The starting design is an antibody Fv set against the FKBP-type PPIase domain of trigger factor from Ehrlichia ruminantium.

Starting design: VH: EVQLVQSGAEVKKPGASVKVSCKASGYTFTEYAIHWVRQAPGQGLEWIGGIDPKNGKAKYRQKFQGRVTMTADTSTSTVYMELSSLRSEDTAVYYCARDMYPLEEPLVDDPEDVWGQGTLVTVSS VL: DVQVTQSPSSLSASVGDRVTITCRSSQSLVDFFGTNLLSWYLHKPGKAPQLLIYEASKRQSGVPDRFSGSGSGTDFTLTISSLQPEDFATYYCMQNLLMPLTFGQGTKVEIK

Target: GDKVVVDYQNRIKGKMLKGGDTKDLAVIVGRGLVLKDFEDQLIGMKIGESKSFPIQFPDNYGVAYLVGKSADVSVTVKNIFMMKAI

In silico complex, binder last:
């Protein structure tokens, strides 16, 4: 349930996706605001830590150019905030 | 300049099939998916499915799975939607619409909003 | 499936009134890149739907300034700052984060 603010990059076949260099994205882990695999990778990361991993977009993703694609994601944790449970 | 032009109104009996065409012009046909949306009398808009005209792959809303087939003919820049086993509740205006975003590009700023004029399909016993 | 629900189902208003329509999603519509994938459409009988707002707050080219969209995550609002005679129509929100693409049930805006 923690709020994590990250910068991340997305690449398909080594190329950066247009719009895939995102700064200051806030992720509340466990809410489903982003792909679950992406959220799971943030668990246990520390402020200032960077991590790279693949993610898979689902076949029913609404953004057509990403449908069924795999992207290489590099993420850097900028901040971690404790969030109250709803 | 960018246009989608649909085939004319159809009157069908229950159990029949209907095939509605949607001819694209003014852009590269294979760059955008085409979606089909309908509105039954007194109802809201309902997405039926969509097709990638480059590879011919379609995805359908589950309630139509097994009754709908979407195809694309790149030589004529035309998409077709065929709905079978028609029922009275299939009476609706059927629209084709181009996806606002290209198949091979990230989200664009200032997308174009392109819809066909609509095709009335009436199913009466 | 992602459900989107509009409120109200209908409203009566006069030319010049400020109109607010809300759309609530059963799950967040923020995509992987932080974009809210919610659109607003205007629909009049006998005409194709017309895109007004895309990505929650971006006005489509050619759409008058009186139309604005706001909100993020699960809660979104379409505002018409000063209703005009041509604005009497049914309005729909639509999410395009996941297929099946889904529309709200519609909000009919009628002349008072």
């Amino acid at each position: 349930g923690d709020k994590v603010v990250v910068d991340y990059q997305n690449r398909i076949k080594g190329k950066m996706l247009k719009g895939g260099d995102t700064k200051d994205l806030a992720v509340i882990v466990g809410r489903g605001l982003v792909l679950k695999d992406f959220e799971d990778q943030l668990i246990g990361m520390k402020i200032g830590e960077s991590k790279s991993f693949p993610i898979q977009f689902p076949d029913n993703y609404g953004v057509a150019y990403l449908v069924g694609k795999s992207a290489d994601v590099s993420v850097t944790v900028k901040n971690i905030f404790m969030m109250k449970a709803i | 300049e960018v246009q989608l032009v649909q085939s004319g109104a159809e009157v069908k009996k229950p159990g029949a099939s209907v095939k509605v065409s949607c001819k694209a012009s003014g852009y590269t046909f294979t760059e955008y998916a085409i979606h089909w949306v309908r509105q039954a009398p007194g109802q809201g808009l309902e997405w039926i499915g969509g097709i990638d005209p480059k590879n011919g792959k379609a995805k359908y809303r589950q309630k139509f799975q097994g009754r709908v087939t979407m195809t694309a003919d790149t030589s004529t820049s035309t998409v077709y939607m065929e709905l079978s086993s028609l029922r009275s509740e299939d009476t609706a205006v059927y629209y084709c619409a181009r996806d606002m975003y290209p198949l091979e590009e990230p989200l664009v700023d200032d997308p174009e909003d392109v819809w066909g004029q609509g095709t009335l399909v009436t199913v009466s016993s | 499936d992602v459900q989107v629900t509009q409120s109200p189902s209908s409203l009566s208003a006069s030319v010049g009134d400020r109109v607010t329509i809300t759309c609530r999603s059963s799950q967040s519509l923020v995509d992987f890149f932080g974009t809210n994938l919610l659109s607003w459409y205007l629909h009049k009988p006998g005409k194709a739907p017309q895109l007004l707002i895309y990505e929650a707050s971006k006005r489509q080219s050619g759409v008058p300034d009186r139309f604005s969209g706001s909100g993020s995550g699960t809660d979104f609002t379409l505002t018409i700052s000063s209703l005009q005679p041509e604005d009497f129509a049914t309005y729909y929100c639509m999410q395009n984060l996941l297929m099946p693409l889904t529309f709200g049930q519609g909000t009919k805006v009628e002349i008072k």

Binder residues are marked HC (heavy chain) or LC (light chain), and unmarked residues belong to the target. Numbering runs sequentially along each chain, without an antibody scheme. All structures and binding effects here are model predictions, and experiments might show otherwise.

In CDR-L1, LC F32 lies against a largely hydrophobic patch formed by target Y8, N10, L35, F38, I55, F57 and V73, while LC F33 rests on N10, L17, G19, G20 and L66. In CDR-L3, LC L97, LC L98 and LC M99 follow the target loop from N60 to G62. CDR-H3 reaches K18, V63 and Y65, and HC K59 in CDR-H2 hydrogen-bonds to the backbone of D59.

Each variant is built on and compared with the best design so far, called the template.

## Variant 1: LC G34Y

With the starting design as the baseline, LC G34Y leaves predicted affinity about level. The CDR-L1 glycine only grazes target Y8 and L25, whereas tyrosine packs against both and reaches V27, L35 and F38. CDR-H3 gains salt bridges to K18 and K69, but LC F32 loses its packing on Y8, and LC F33 on G19 and G20. Gains and losses may cancel, and the swap is not kept.

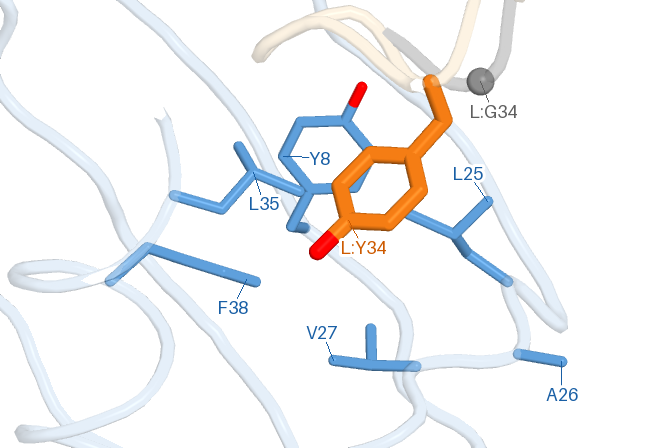
LC G34Y, with the old side chain gray, the new one orange, and target Y8, L25, A26, V27, L35 and F38 blue. Each close-up shows one of several predicted models, with close polar atoms joined by dashes; the text counts only contacts that most of the models share.

## Variant 2: HC P106F

Following HC P106F, the binder is expected to hold the target less tightly. The CDR-H3 proline rests on target K18 and Y65. The variant cannot be placed reliably, so its contacts are unknown, but a bulky aromatic ring may fit this spot poorly. Proline stays.

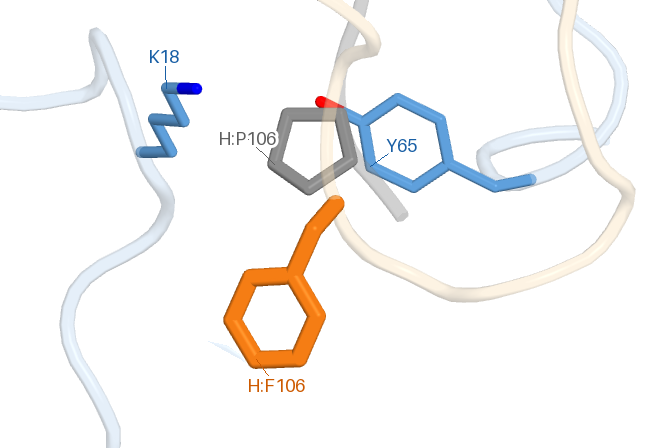
HC P106F beside target K18 and Y65.

## Variant 3: LC M99S

LC M99S is worth a look, because it hardly moves predicted binding. The CDR-L3 methionine packs against target N60 and hydrogen-bonds to it through the main chain. Serine's placement is uncertain, but it could offer the same backbone bonds, which suggests that the methionine side chain adds little. The template is unchanged.

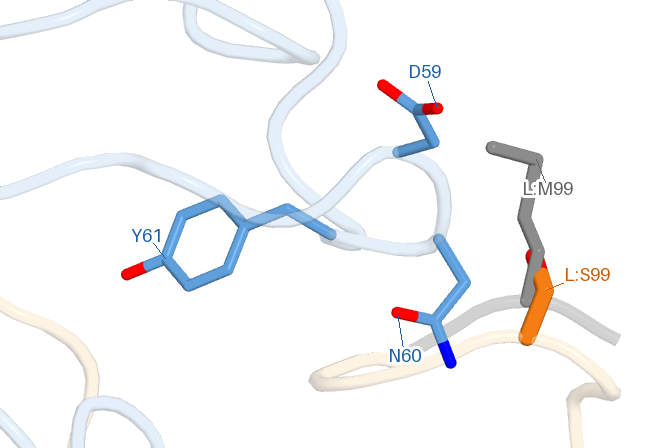
LC M99S beside target D59, N60 and Y61.

## Variant 4: HC E105G + HC P106L + LC F32V + LC F33I

The complex bearing HC E105G + HC P106L + LC F32V + LC F33I is predicted to be looser than the template's. The HC swaps alter CDR-H3 beside target Y65, and the LC swaps shrink both well-packed CDR-L1 phenylalanines. Lost aromatic packing is a plausible cause, but no dependable structure emerges and no swap is isolated. None is kept.

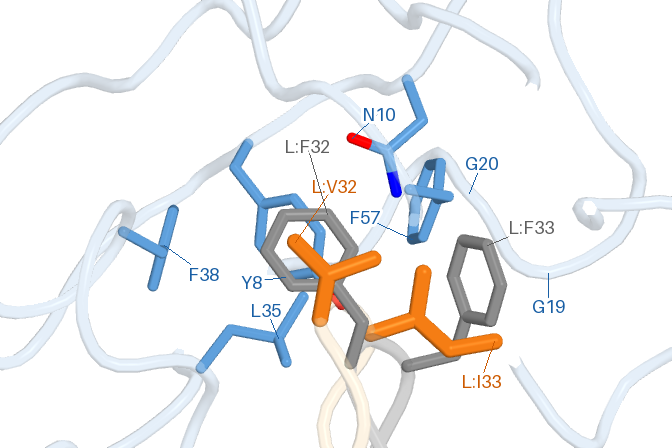
LC F32V + LC F33I among target Y8, N10, G19, G20, L35, F38 and F57.

## Variant 5: LC M99D

Relative to the template, LC M99D lowers predicted affinity. Aspartate replaces the methionine lying on target N60, and its own contacts are unresolved. Since serine is tolerated, small size is an unlikely cause, and repulsion from nearby target D59 is a more reasonable inference. Methionine remains.

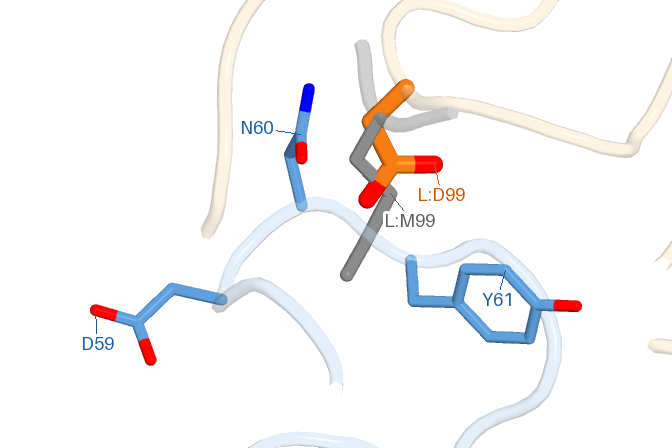
LC M99D with target D59, N60 and Y61.

## Variant 6: LC M99L

After LC M99L, the binder is expected to bind slightly less tightly. Leucine preserves hydrophobic character, but its branched side chain may sit less easily against target N60 than flexible methionine does. There is no trustworthy pose to check this against, and the template stands.

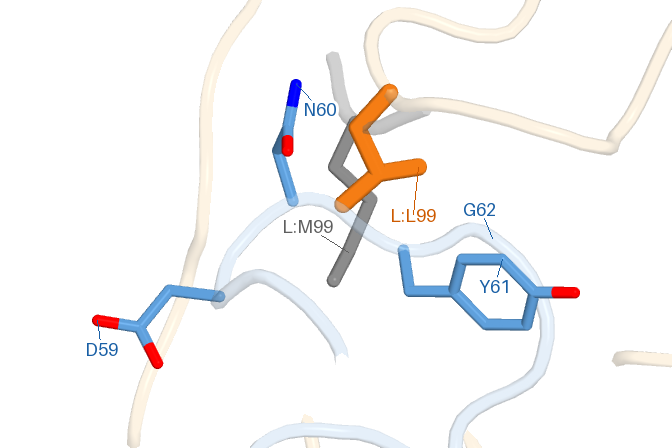
LC M99L along target D59, N60, Y61 and G62.

## Variant 7: HC K59I + HC P106I + LC L97N + LC L98N

HC K59I + HC P106I + LC L97N + LC L98N merits attention because it impairs modelled binding. It removes the lysine bonded to target D59, the proline on K18 and Y65, and both CDR-L3 leucines on Y61. Polar asparagines may cover that ring poorly, although the new contacts are unknown and any of the swaps could contribute. All are dropped.

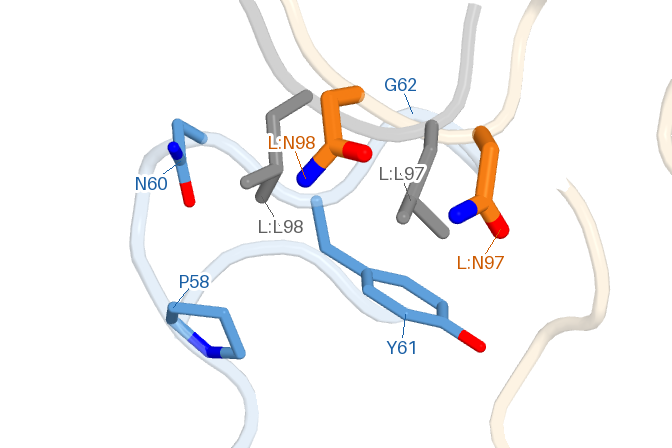
LC L97N + LC L98N near target P58, N60, Y61 and G62.

## Variant 8: HC P106N

The complex bearing HC P106N is computed to be about as tight as the template's. Whether asparagine preserves proline's contacts with target K18 and Y65 is unclear. Read alongside the phenylalanine result, this suggests that the position can do without proline's rigidity more easily than it can accept bulk. The template keeps proline.

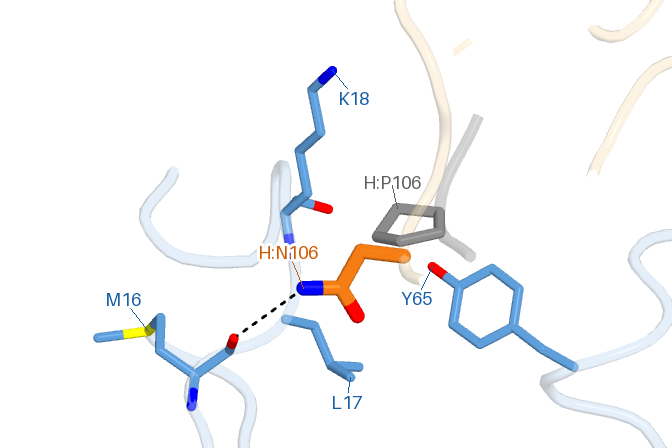
HC P106N near target M16, L17, K18 and Y65.

## Variant 9: HC P106W + HC L107I + LC L98H + LC M99K

Against the template, HC P106W + HC L107I + LC L98H + LC M99K reduces predicted affinity. The original HC residues touch target K18, V63 and Y65, and the LC pair covers N60 and Y61. Tryptophan may be too large, or the more polar CDR-L3 may pack less well. With no reliable structure these explanations remain open, and the set is discarded.

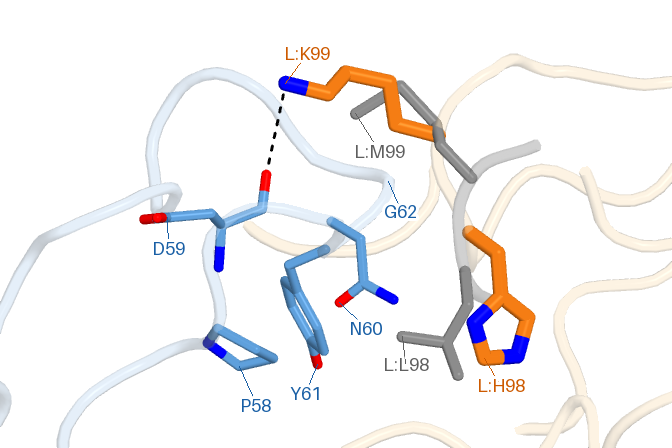
LC L98H + LC M99K along the target loop from P58 to G62.

## Variant 10: HC L103I

Following HC L103I, binding is predicted to be slightly weaker. This CDR-H3 leucine makes a main-chain hydrogen bond with target Y65. Isoleucine branches closer to the backbone and might disturb that bond, though its position is not established. Leucine stays.

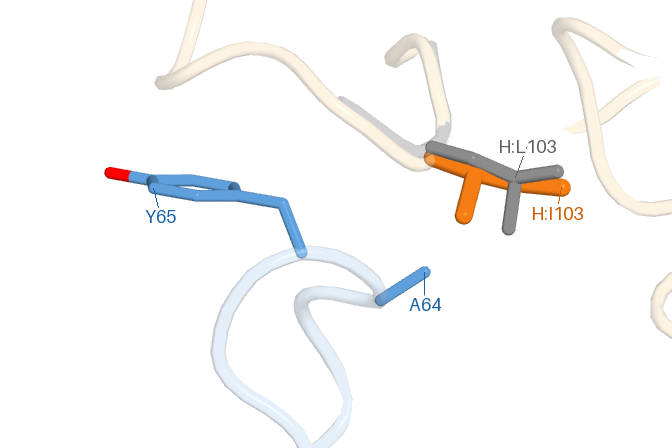
HC L103I beside target A64 and Y65.

## Variant 11: HC L103M + HC E104I + HC L107Y + LC D31I

HC L103M + HC E104I + HC L107Y + LC D31I is instructive because it weakens computed binding. The HC swaps alter the loop facing target V63 and Y65, while LC D31 only brushes L33 and Y61. Tyrosine could crowd V63, but the variant's pose is doubtful and the effects cannot be separated. The template is retained.

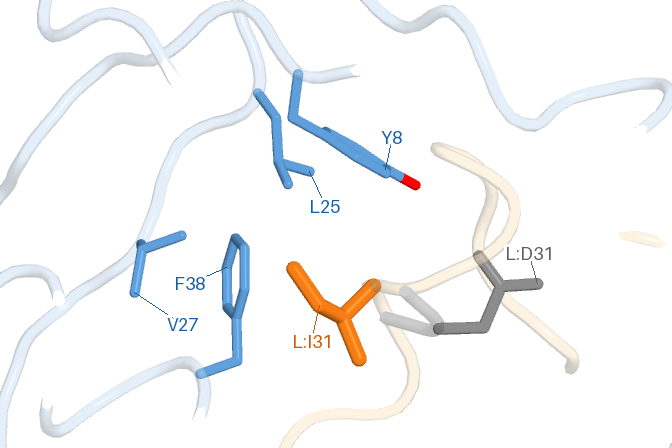
LC D31I, with the old binder laid onto the new pose, near target Y8, L25, V27 and F38.

## Variant 12: LC N96H

With LC N96H, the modelled complex is about as tight as before. The CDR-L3 asparagine skims target G62 and V63, whereas histidine settles against G62. Elsewhere, new contacts include a salt bridge from HC D109 to K18, while LC F32 stops packing against Y8. Added contacts need not bring a net gain, and the swap is left out.

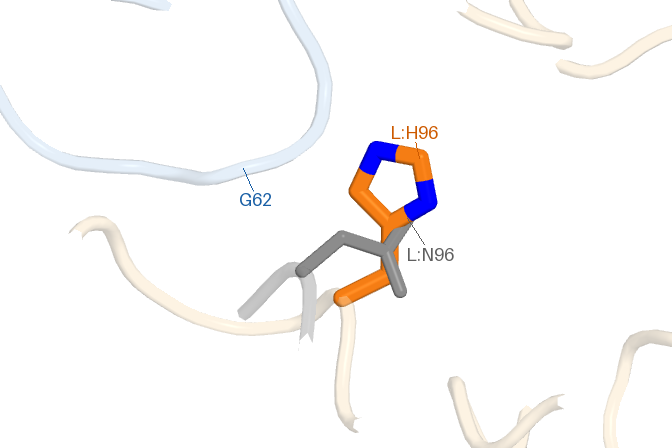
LC N96H beside target G62.

## Variant 13: LC G34M

With the template as the baseline, LC G34M raises predicted affinity. Where glycine scarcely reaches target Y8 and L25, methionine packs against both and against F38. LC F32 gives up packing on Y8 and F38 and picks up A71, and HC P106 leaves K18.

Tyrosine reaches the same patch without benefit, so filling space seems insufficient. A flexible, nonpolar chain may adapt to this surface better than a rigid ring does. This variant becomes the template.

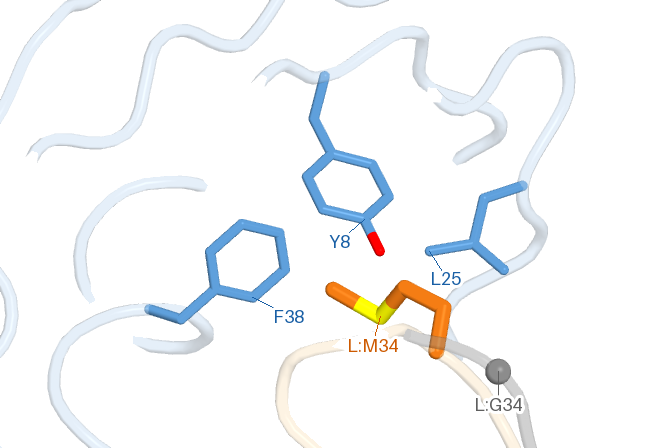
LC G34M with target Y8, L25 and F38.

## Variant 14: HC L103W

After HC L103W, the binder is expected to bind less tightly. In the current template, the leucine makes only glancing contact with target A64 and Y65. Tryptophan cannot be located with confidence, but its large ring may lack room beside this helix. The swap is dropped.

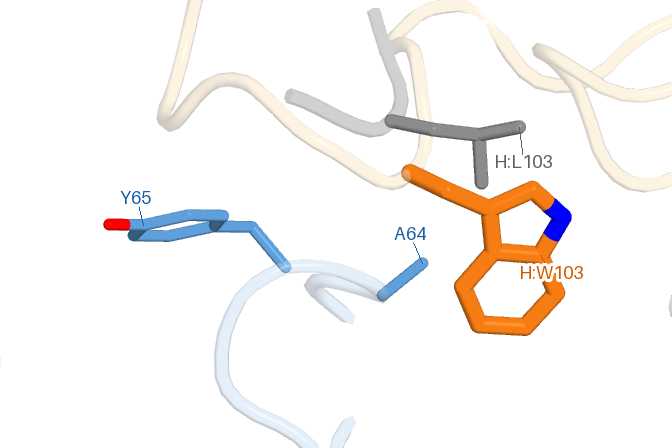
HC L103W next to target A64 and Y65.

## Variant 15: LC L98N

LC L98N deserves a look, because it impairs predicted binding. The leucine lies against target V34, N60 and Y61. Although the new pose is uncertain, asparagine is similar in size and much more polar, so the loss suggests that nonpolar packing matters here. Leucine is retained.

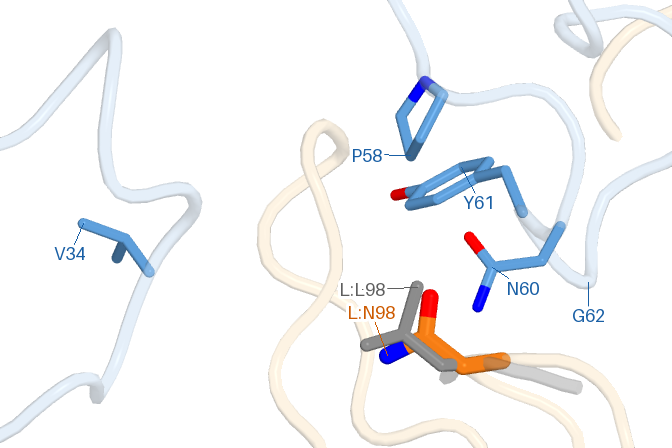
LC L98N among target V34, P58, N60, Y61 and G62.

## Variant 16: HC L103A + LC V30R + LC D31R + LC M99Y

The complex bearing HC L103A + LC V30R + LC D31R + LC M99Y is predicted to be far tighter than the template's. The binder shifts on the target. LC R30 keeps valine's contact with target L33, adds L25 and hydrogen-bonds to Y8. LC R31 pairs backbone to backbone with L35, where aspartate only grazed Y61 and V63. HC A103 restores the main-chain bond to Y65, and LC Y99 preserves methionine's contacts with N60.

LC F32 now packs against P58 and Y61, losing its packing on N10 and A71 and its hydrogen bond to Y61. A better-seated CDR-L1 may explain the gain, but this comparison cannot credit any single swap. All four enter the template.

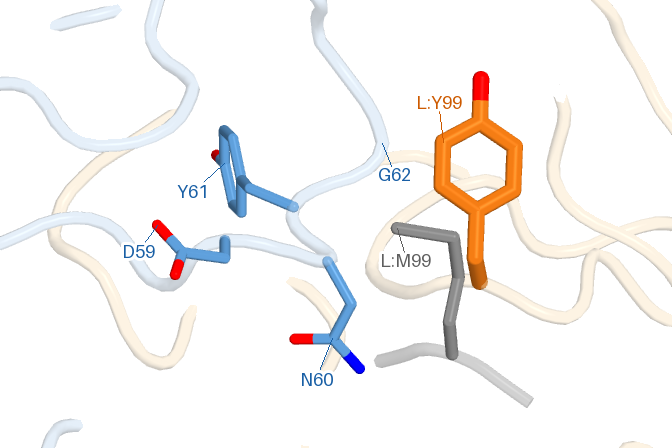
LC M99Y beside target D59, N60, Y61 and G62.

## Variant 17: LC L97F

Relative to the new template, LC L97F raises predicted affinity. Phenylalanine keeps leucine's backbone hydrogen bond with target G62 and adds packing against Y61, plausibly a favorable meeting of aromatic rings. LC M34 gains N10 and LC Y99 gains G62, while LC R31 and LC F32 lose their contacts with L35. The swap is carried forward.

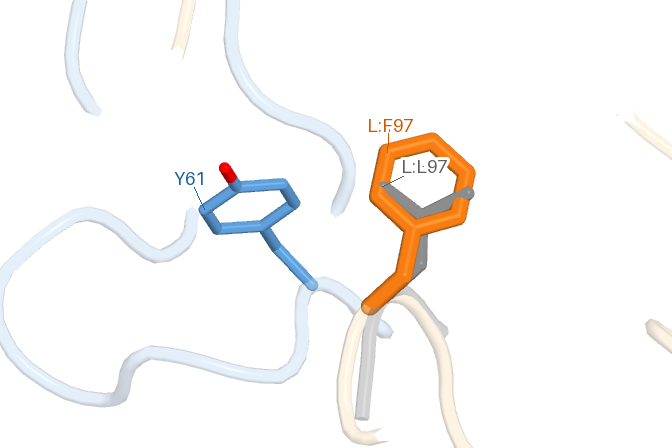
LC L97F beside target Y61.

## Variant 18: LC R31D

Following LC R31D, the binder is expected to bind far less tightly. The template's arginine shares a backbone hydrogen bond with target L33, and the aspartate variant has no dependable pose. A backbone bond alone does not explain so large a side-chain effect. Since the starting design accommodates aspartate, charge or loop shape may matter especially in the shifted arrangement. Arginine stays.

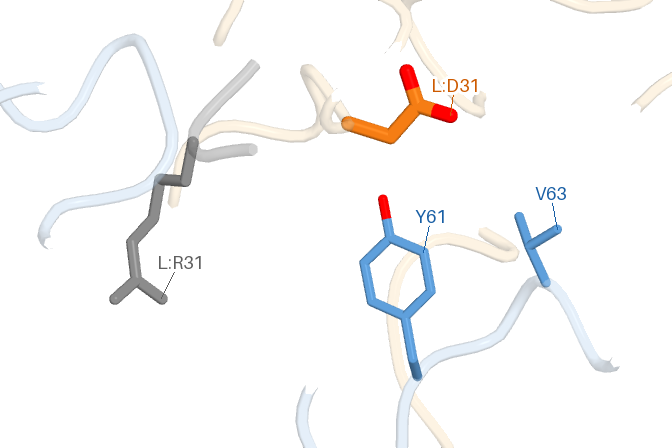
LC R31D, with the old binder laid onto the new pose, near target Y61 and V63.

## The resulting design and the target's preferences

The best design overall is: VH: EVQLVQSGAEVKKPGASVKVSCKASGYTFTEYAIHWVRQAPGQGLEWIGGIDPKNGKAKYRQKFQGRVTMTADTSTSTVYMELSSLRSEDTAVYYCARDMYPAEEPLVDDPEDVWGQGTLVTVSS VL: DVQVTQSPSSLSASVGDRVTITCRSSQSLRRFFMTNLLSWYLHKPGKAPQLLIYEASKRQSGVPDRFSGSGSGTDFTLTISSLQPEDFATYYCMQNFLYPLTFGQGTKVEIK

It carries HC L103A + LC V30R + LC D31R + LC G34M + LC L97F + LC M99Y and is predicted to bind far better than the start, although its interface is modelled with only moderate confidence.

Its CDR-L1 residues have changed partners. LC F33 occupies much of the patch first held by LC F32, touching target Y8, V34, F38, F53, I55 and V73. LC F32 lies on F57, P58 and Y61, and LC M34 covers N10, L17, G19, G20, F57 and L66.

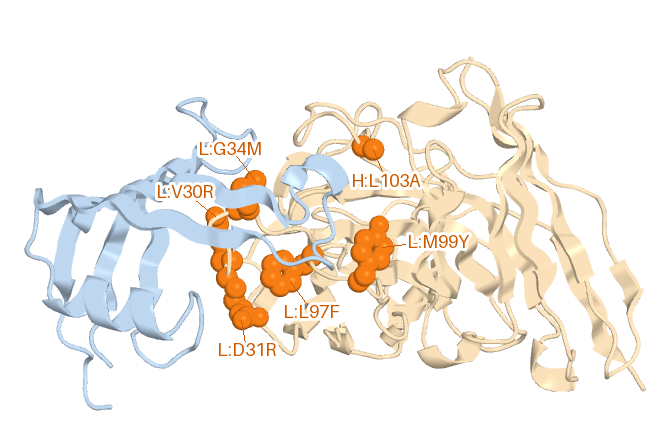
The whole final complex, with the target pale blue, the binder pale orange and side chains that differ from the start as orange spheres.

The predictions favor an interface carried mainly by the light chain. In CDR-L1, they favor flexible, nonpolar methionine at LC 34 and, in the final arrangement, arginine at LC 31. The phenylalanines at LC 32 and LC 33 and the arginine at LC 30, which bonds to target Y8 and T22, also appear useful, though none is tested alone. Along target N60 to G62, the preference is for an aromatic ring at LC 97, nonpolar leucine at LC 98 and an uncharged residue such as tyrosine at LC 99, with backbone hydrogen bonds intact. Beside target Y65, CDR-H3 seems best served by compact side chains.

The predictions argue against large aromatics at HC 103 or HC 106, aspartate at LC 31 or LC 99, asparagine at LC 98 and, more mildly, isoleucine at HC 103 or leucine at LC 99.